# Tuning a nanobody against a bacterial isochorismatase-like protein

The target is a bacterial isochorismatase-like domain-containing protein.

Target sequence: MTTPPWIVDPATCALLVIDMQNDFVRAGFPMAVPMARERVSVMREVIDTCRGAGIPVIYTQHILYDTFDVSPLETAYIPRLRESGMRDGSHGAEIIDELAPEPGEMVIRKHRYDAFHNTPLHSVLNTIRGLRRVDTVIIIGTLTEACCESTARSAYMHDYRVAFIEDATGALSDSAQEATLRSIRGFFGRVLPASALTEELGG

Starting nanobody, numbered sequentially along the chain: QVQLVESGGGLVQPRGSLRLSCAASGFDSSGYWMSWYRQAPGKEREMVSTIGGWLDTTNYSDSVKGRFTISRDNAKNTVYLHMNSLKPEDTAVYYCNAETPSGNPWGQGTQVTVSS

Predicted starting complex, target first:
Amino acid sequence: MTTPPWIVDPATCALLVIDMQNDFVRAGFPMAVPMARERVSVMREVIDTCRGAGIPVIYTQHILYDTFDVSPLETAYIPRLRESGMRDGSHGAEIIDELAPEPGEMVIRKHRYDAFHNTPLHSVLNTIRGLRRVDTVIIIGTLTEACCESTARSAYMHDYRVAFIEDATGALSDSAQEATLRSIRGFFGRVLPASALTEELGG
Amino acid sequence: QVQLVESGGGLVQPRGSLRLSCAASGFDSSGYWMSWYRQAPGKEREMVSTIGGWLDTTNYSDSVKGRFTISRDNAKNTVYLHMNSLKPEDTAVYYCNAETPSGNPWGQGTQVTVSS
Repeated sequence: MTTPPWIVDPATCALLVIDMQNDFVRAGFPMAVPMARERVSVMREVIDTCRGAGIPVIYTQHILYDTFDVSPLETAYIPRLRESGMRDGSHGAEIIDELAPEPGEMVIRKHRYDAFHNTPLHSVLNTIRGLRRVDTVIIIGTLTEACCESTARSAYMHDYRVAFIEDATGALSDSAQEATLRSIRGFFGRVLPASALTEELGG
Repeated sequence: QVQLVESGGGLVQPRGSLRLSCAASGFDSSGYWMSWYRQAPGKEREMVSTIGGWLDTTNYSDSVKGRFTISRDNAKNTVYLHMNSLKPEDTAVYYCNAETPSGNPWGQGTQVTVSS
């Protein structure tokens, strides 16, 4: 057992719940991620633990429009998205009820995989604890290999410590999950199970 | 009405090959998660392979990796399981399953028997 280079400090962290929307989670939706659906209960435990520790919980929503193609490279690579998926105002774009934000919890709308890209996320992280600093982000949600990984890499580039929760993220395949975890563990942050996070938060 | 019909099972020699088909009707299966499961006598039903999402991402159980290939033909609304290098322990009833907006139907199954 190796000593981690830092531990998650509840006084200086924030939780990012990435794209847990009906289009990605519900069975029978074309964009469904079964691994993410299987892990909703673990994600809820992480959210509840963070709320109980006074840790800010921030959600993201990946949003596309019918009236304007806001992400033309995404729709070029995934042509099905020209017709449907993550549409503003749709049931599919809503965060799933099982993980619903509480009043006052921020929901950041984004149009790219990286939750920092052209969003207020960095400003929110700098101000969500008032004059106190956030130096650590905890990442759960989906897709592990796209939005979660892109956000983790970007958080690292902003000098945040990254706690990537391996059993509270969901990929399209086991191999995609393992590849992202290896990359994060090697270069961008820490990878830990939800149980280890709870232990570090004092709980 | 949503229906899945498996076919292509039979008796095959060890190290032989077989292709199973799962024909879907009553819905357009493209983009949805479709799976093959199997159940040997006295054993629990186990996942063999899945294909799904808008990228047709494939997954395989460890016991079949490298030997079985799942694929789909959207024009025929059909999912295939290409089984190579068959072993006696692959003997089972193979079932097709789908995740659809109206439920998760199962097919009736098709028997695969690999002679010892």

All structures and outcomes here come from computational prediction, and none has been tested experimentally.

## CDR1, CDR2 and the target loops they face

Following S30→Y, Y32→D and G53→A, the first candidate is predicted to bind less tightly than the starting design, which is our initial running best. Before the change, binder Y32 in CDR1 rests against target G28, F29 and P30, while binder S30 and G53 only graze target R80 and P30, respectively. The candidate cannot be placed on the target with confidence, so its new contacts are unknown. Trading an aromatic ring for a small, charged aspartate plausibly suits this nonpolar loop poorly, but the added bulk at the other positions could also be responsible.

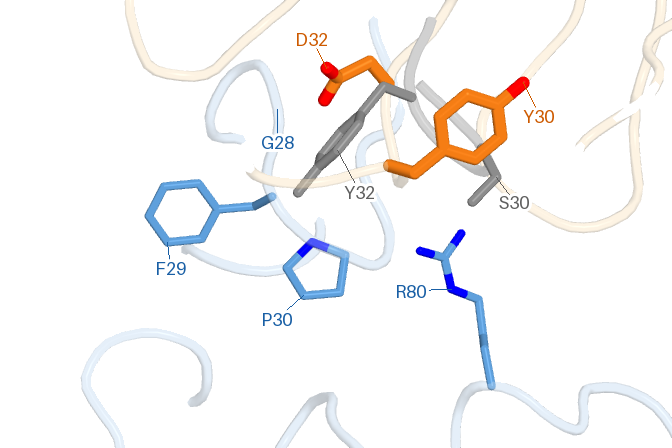
Binder substitutions Y32→D and S30→Y beside target G28, F29, P30 and R80, with old side chains in gray, new ones in orange and target residues in blue. Only one of the repeated predictions is pictured each time, with dashes for its possible hydrogen bonds; a bond that most other predictions lack is treated as absent in the text.

The sequence containing N59→S is predicted to bind much more loosely. Binder N59, in CDR2, hydrogen-bonds to the backbone of target L172 and lies against target S173. With serine there, no reliable binding pose emerges. Serine can form hydrogen bonds too, but it is shorter, and a backbone partner has little freedom to move toward it. The likely lesson is that this site needs a polar group with the right reach and geometry.

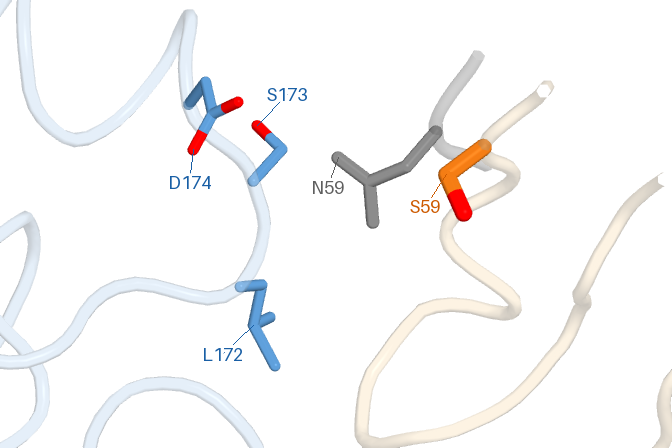
Binder substitution N59→S near target L172, S173 and D174.

The variant with S30→N, T100→K and P101→A is predicted to be strongly affinity-lowering. In the running best, binder S30 skims target R80, and in CDR3, binder T100 brushes target A27 and G28 while binder P101 sits against G28. The candidate's placement is uncertain. Removing a proline may loosen CDR3, and lysine brings a long, charged chain to a spot that held a compact one, but these effects cannot be separated.

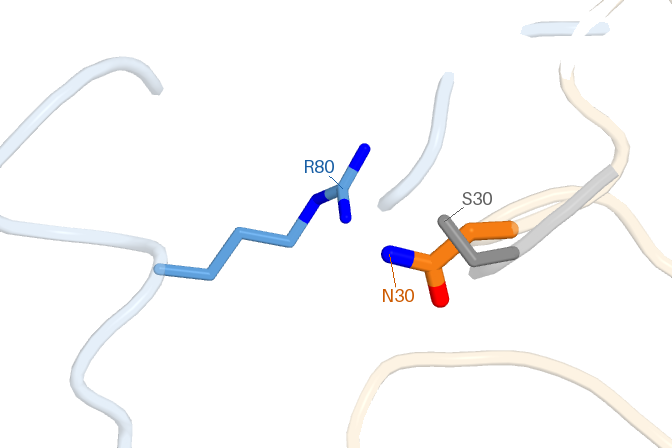
Binder substitution S30→N near target R80, with the variant overlaid on the earlier design's pose.

I'd call G53→S neutral for predicted binding. Binder G53, in CDR2, makes only glancing contact with target P30, whereas the serine hydrogen-bonds through its own backbone to target R80. Next door, binder W54 gains a hydrogen bond to the backbone of target A32 and a contact with target L172. Meanwhile, binder Y32 comes away from target F29 and P30. The gains and losses may simply cancel, and the starting design remains the running best.

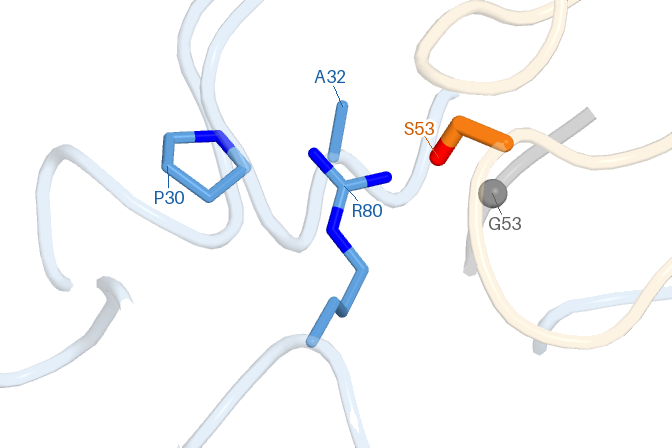
Binder substitution G53→S with target P30, A32 and R80.

## Contacts across the three CDRs

Following Y32→E, T57→I and T100→K, the binder is expected to bind far less tightly. These substitutions affect binder Y32 on the target's G28–P30 loop, binder T57 against target L172 and S173, and binder T100 at the fringe of target A27 and G28. No dependable pose is found. An acid again replaces the ring at binder position 32, and lysine again appears at 100. Either could be costly, as could the larger isoleucine, since none is tested alone.

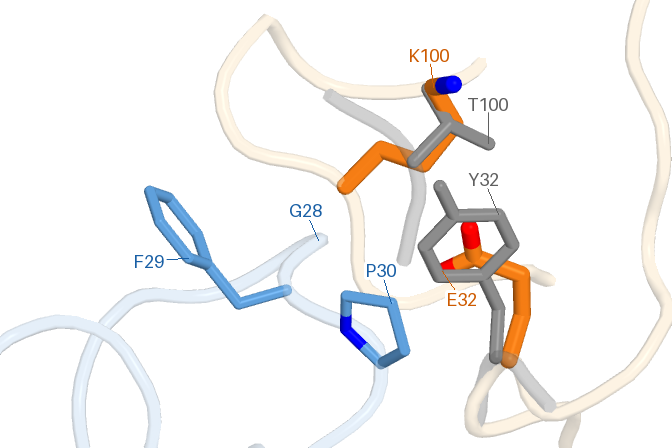
Binder substitutions Y32→E and T100→K near target G28, F29 and P30, with the variant overlaid on the earlier design's pose.

The sequence containing G31→M, N59→L and E99→S also binds much more loosely in the prediction. Binder G31 has only a light contact with target P30 to lose, but binder N59 supplies the hydrogen bond to target L172, and binder E99 in CDR3 forms a salt bridge with target R37. The candidate has no well-defined position on the target. Leucine's side chain cannot hydrogen-bond and serine carries no charge, so the loss of these polar links is a reasonable explanation, though the methionine's share is unknown.

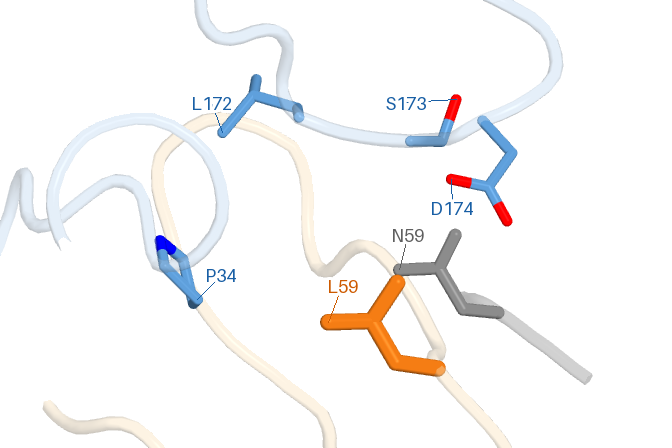
Binder substitution N59→L with target P34, L172, S173 and D174.

The variant with Y32→F, N59→R and T100→R is predicted to be affinity-lowering. Phenylalanine keeps the ring that binder Y32 lays on target G28, F29 and P30, dropping only the hydroxyl. The arginines are bigger departures: one replaces binder N59 beside target L172 and S173, and the other replaces binder T100 near target A27 and G28. The pose is again unresolved. Arginine may be too long to reproduce asparagine's backbone hydrogen bond, and with that change present, we learn little about phenylalanine itself.

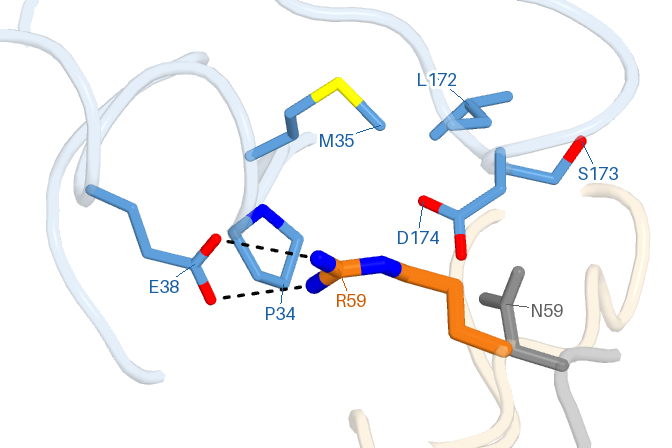
Binder substitution N59→R with target P34, M35, E38 and L172–D174.

I'd call the combination of G53→L, W54→F and N59→D a heavy loser for predicted binding. In the running best, binder W54 nestles against target M31, I78 and L143, a hydrophobic group well suited to a large indole ring. The candidate yields no trustworthy pose. Phenylalanine offers that group less surface, and leucine may crowd the spot where binder G53 approaches target P30. Aspartate resembles binder N59 in shape but lacks the amide that can donate a hydrogen bond to the backbone of target L172. Any of these could contribute.

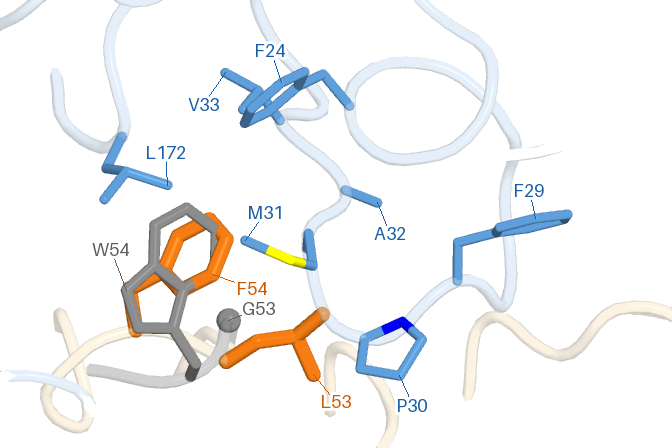
Binder substitutions W54→F and G53→L near target F24, F29–V33 and L172, with the variant overlaid on the earlier design's pose.

## Around target R80, R37 and L172

Following G31→L, the binder is predicted to bind more tightly, and this candidate becomes the running best. Where binder G31 only skirted target P30, L31 makes a hydrogen bond from its backbone to target R80. Binder W54 also gains contact with target L172, while binder Y32 leaves target F29 and P30 and binder W33 stops packing against target A32.

Because the new bond uses the main chain, leucine may act by restricting the shape of CDR1, which glycine leaves flexible. The contacts do not fully explain the gain, since G53→S produces a similar rearrangement without a predicted benefit. The next candidates carry L31.

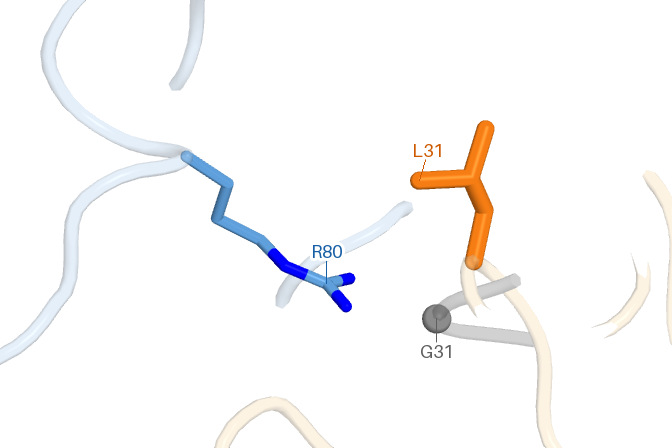
Binder substitution G31→L beside target R80.

The sequence containing E99→I is predicted to bind far more loosely than the new running best. There, binder E99 lies against target A27 and pairs with R37, a positively charged residue on a target helix. With isoleucine, the binder cannot be confidently positioned. A hydrocarbon side chain has no charge to offer arginine, so this single substitution suggests that the salt bridge is an important anchor.

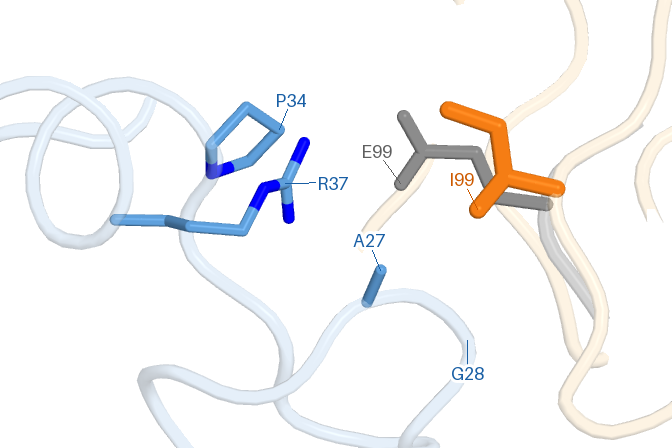
Binder substitution E99→I with target A27, G28, P34 and R37.

The variant with L31→R, W33→Y and P101→R is modelled as strongly affinity-lowering. Beforehand, binder L31 bonds through its backbone to target R80, and binder P101 touches target G28. Binder W33, in CDR1, hydrogen-bonds to the backbone of target A32 while resting on target P34 and L172. No convincing pose remains afterward. Tyrosine has a smaller ring and puts its hydrogen-bond donor in a different place, so it may not manage both of tryptophan's jobs. Arginine at binder position 31 could also repel target R80, and the loss of proline is a further possible cause.

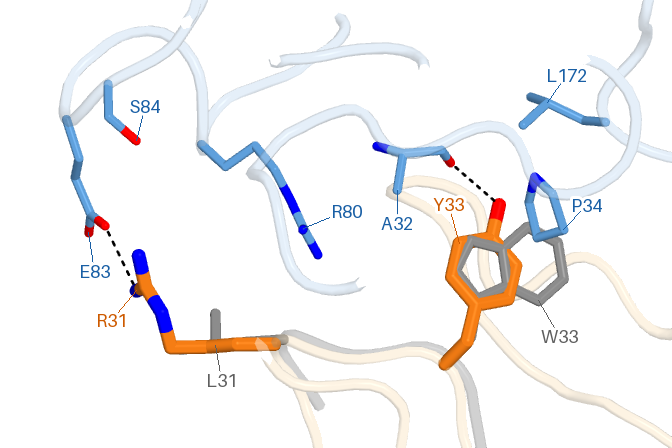
Binder substitutions W33→Y and L31→R with target A32, P34, R80, E83, S84 and L172.

I'd call N59→T a loser for predicted binding, by a wide margin. In this running best, binder N59 hydrogen-bonds to the backbones of target L172 and D174 and lies against target S173. Threonine leaves the pose in doubt, just as serine does. An asparagine amide can both donate and accept hydrogen bonds at a reach that a short hydroxyl side chain cannot match. A need for that particular group would fit every replacement tried here, although only serine and threonine are tested alone.

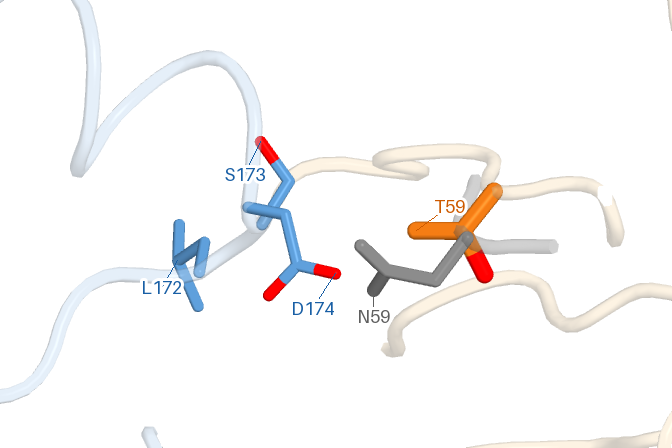
Binder substitution N59→T near target L172, S173 and D174.

## The edges of CDR1, CDR2 and CDR3

Following S30→W, the binder is expected to bind less tightly. Binder S30 has only marginal contact with target R80, and the tryptophan variant gains a hydrogen bond to that arginine through its backbone. The contacts do not account for the decline. The large ring finds no packing partner on the target, so it may add bulk with nothing in return. Evidently, an extra hydrogen bond does not guarantee a better prediction.

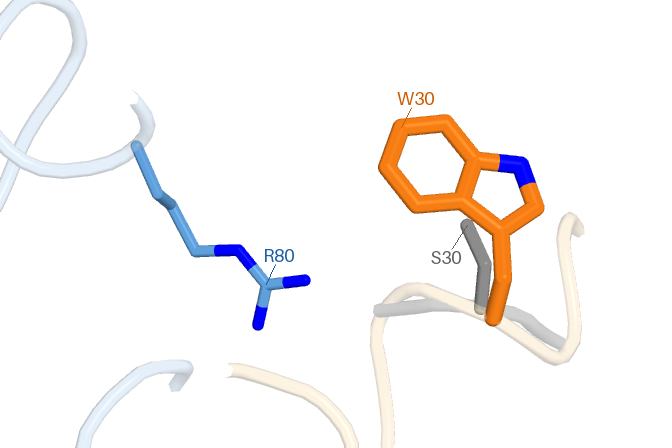
Binder substitution S30→W beside target R80.

The sequence containing L31→T is predicted to bind more loosely. The backbone hydrogen bond from binder L31 to target R80 gives way to a faint contact. Threonine has the same main-chain atoms, but it branches close to the backbone and favors different conformations. It may therefore shift CDR1 enough to lose the bond without supplying anything in its place. Leucine stays in the running best.

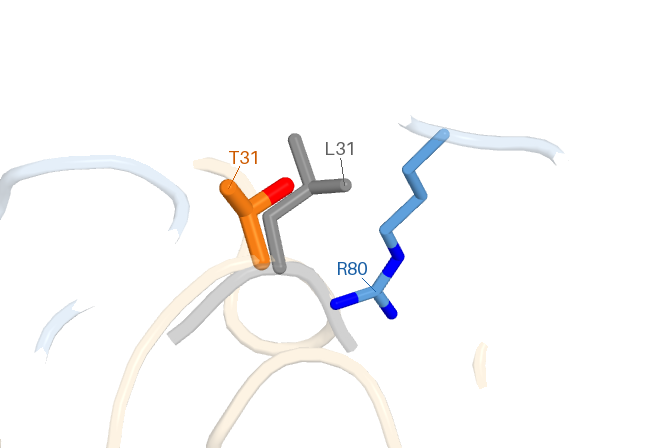
Binder substitution L31→T beside target R80.

The variant with L31→P, L55→I and T57→A is predicted to be affinity-enhancing, and it becomes the running best with all three substitutions carried forward. Binder P31 gives up the bond to target R80 and has no persistent target contact, but binder Y32 returns to target F29 and P30. In CDR2, binder I55 reaches target L172, whereas L55 had no lasting contact. Binder A57 keeps threonine's contact with L172 while releasing target S173.

Proline may hold CDR1 in a shape that seats the tyrosine, and isoleucine and alanine are natural nonpolar partners for the target's leucine. No single substitution can take the credit, but the result shows that the bond to R80 is dispensable in this combination.

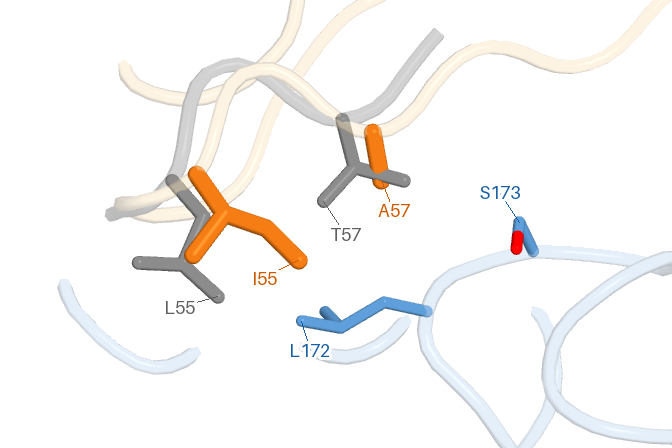
Binder substitutions T57→A and L55→I with target L172 and S173.

I'd call E99→W a loser for predicted binding. Binder E99 touches target A27 and forms the salt bridge with target R37. Tryptophan spreads across target R26, A27, A32, V33, P34 and R37, and binder P101 gains contact with target A27. However, the salt bridge disappears, binder Y32 lifts off target F29 and P30, and binder N59 loses its hydrogen bond to target L172. As with isoleucine, removing the charge appears costly, and here the larger ring may also nudge the binder away from its other contacts. Glutamate is retained.

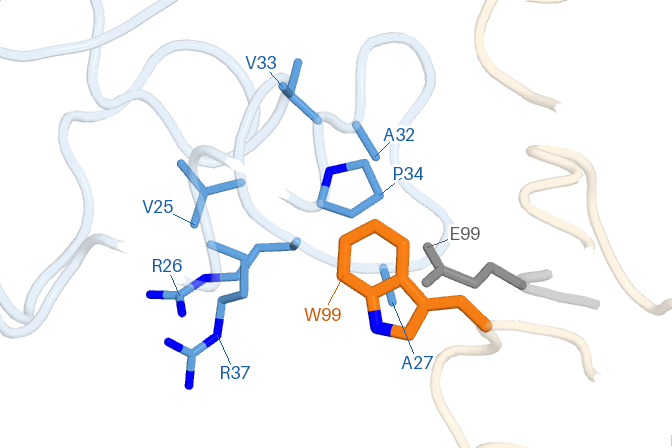
Binder substitution E99→W with target V25, R26, A27, A32, V33, P34 and R37.

## The interface as a whole

The best design overall differs from the start by G31→P, L55→I and T57→A. It is predicted to bind far better than the starting nanobody, with moderate confidence in the modelled interface.

Final sequence: QVQLVESGGGLVQPRGSLRLSCAASGFDSSPYWMSWYRQAPGKEREMVSTIGGWIDATNYSDSVKGRFTISRDNAKNTVYLHMNSLKPEDTAVYYCNAETPSGNPWGQGTQVTVSS

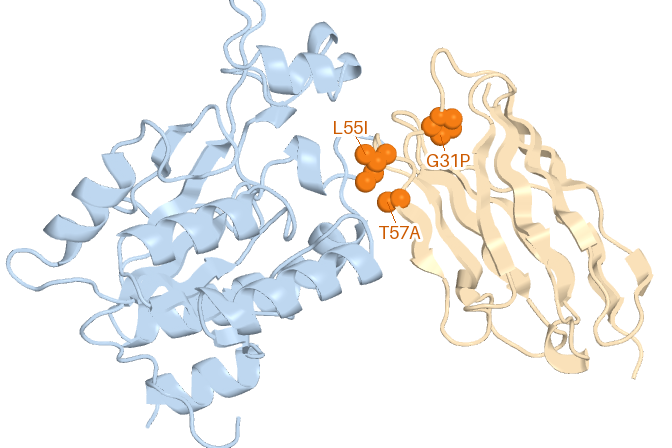
The whole final complex, with the target in pale blue, the binder in pale orange and the side chains that differ from the start as orange spheres.

The predictions favor a binder that keeps its polar anchors, and these have the clearest support from single substitutions. Binder position 59 wants asparagine, whose amide meets the backbone of target L172 and D174. Binder position 99 wants an acidic side chain, here glutamate, opposite target R37.

Between these anchors, the favored surface is aromatic and nonpolar. Binder Y32 lies on target F29, P30 and R80. Binder W33 bonds to the backbone of target A32 and covers target P34 and L172, and binder W54 fits against target M31, I78, L143 and L172. These rings are only ever replaced alongside other substitutions, so their individual importance is inferred from their contacts. The best prediction adds isoleucine at binder position 55 and alanine at 57, both against target L172, together with proline at 31. Leucine at 31 also helps on its own relative to glycine.

The predictions argue against short hydroxyl side chains at binder position 59, hydrophobic replacements at 99, tryptophan at 30 and threonine in place of leucine at 31. More tentatively, they discourage acids at 32 and long, positively charged side chains at 100 and 101. Extra packing or a new bond to target R80 is no reason in itself to keep a substitution, especially if it disturbs the asparagine or glutamate anchor.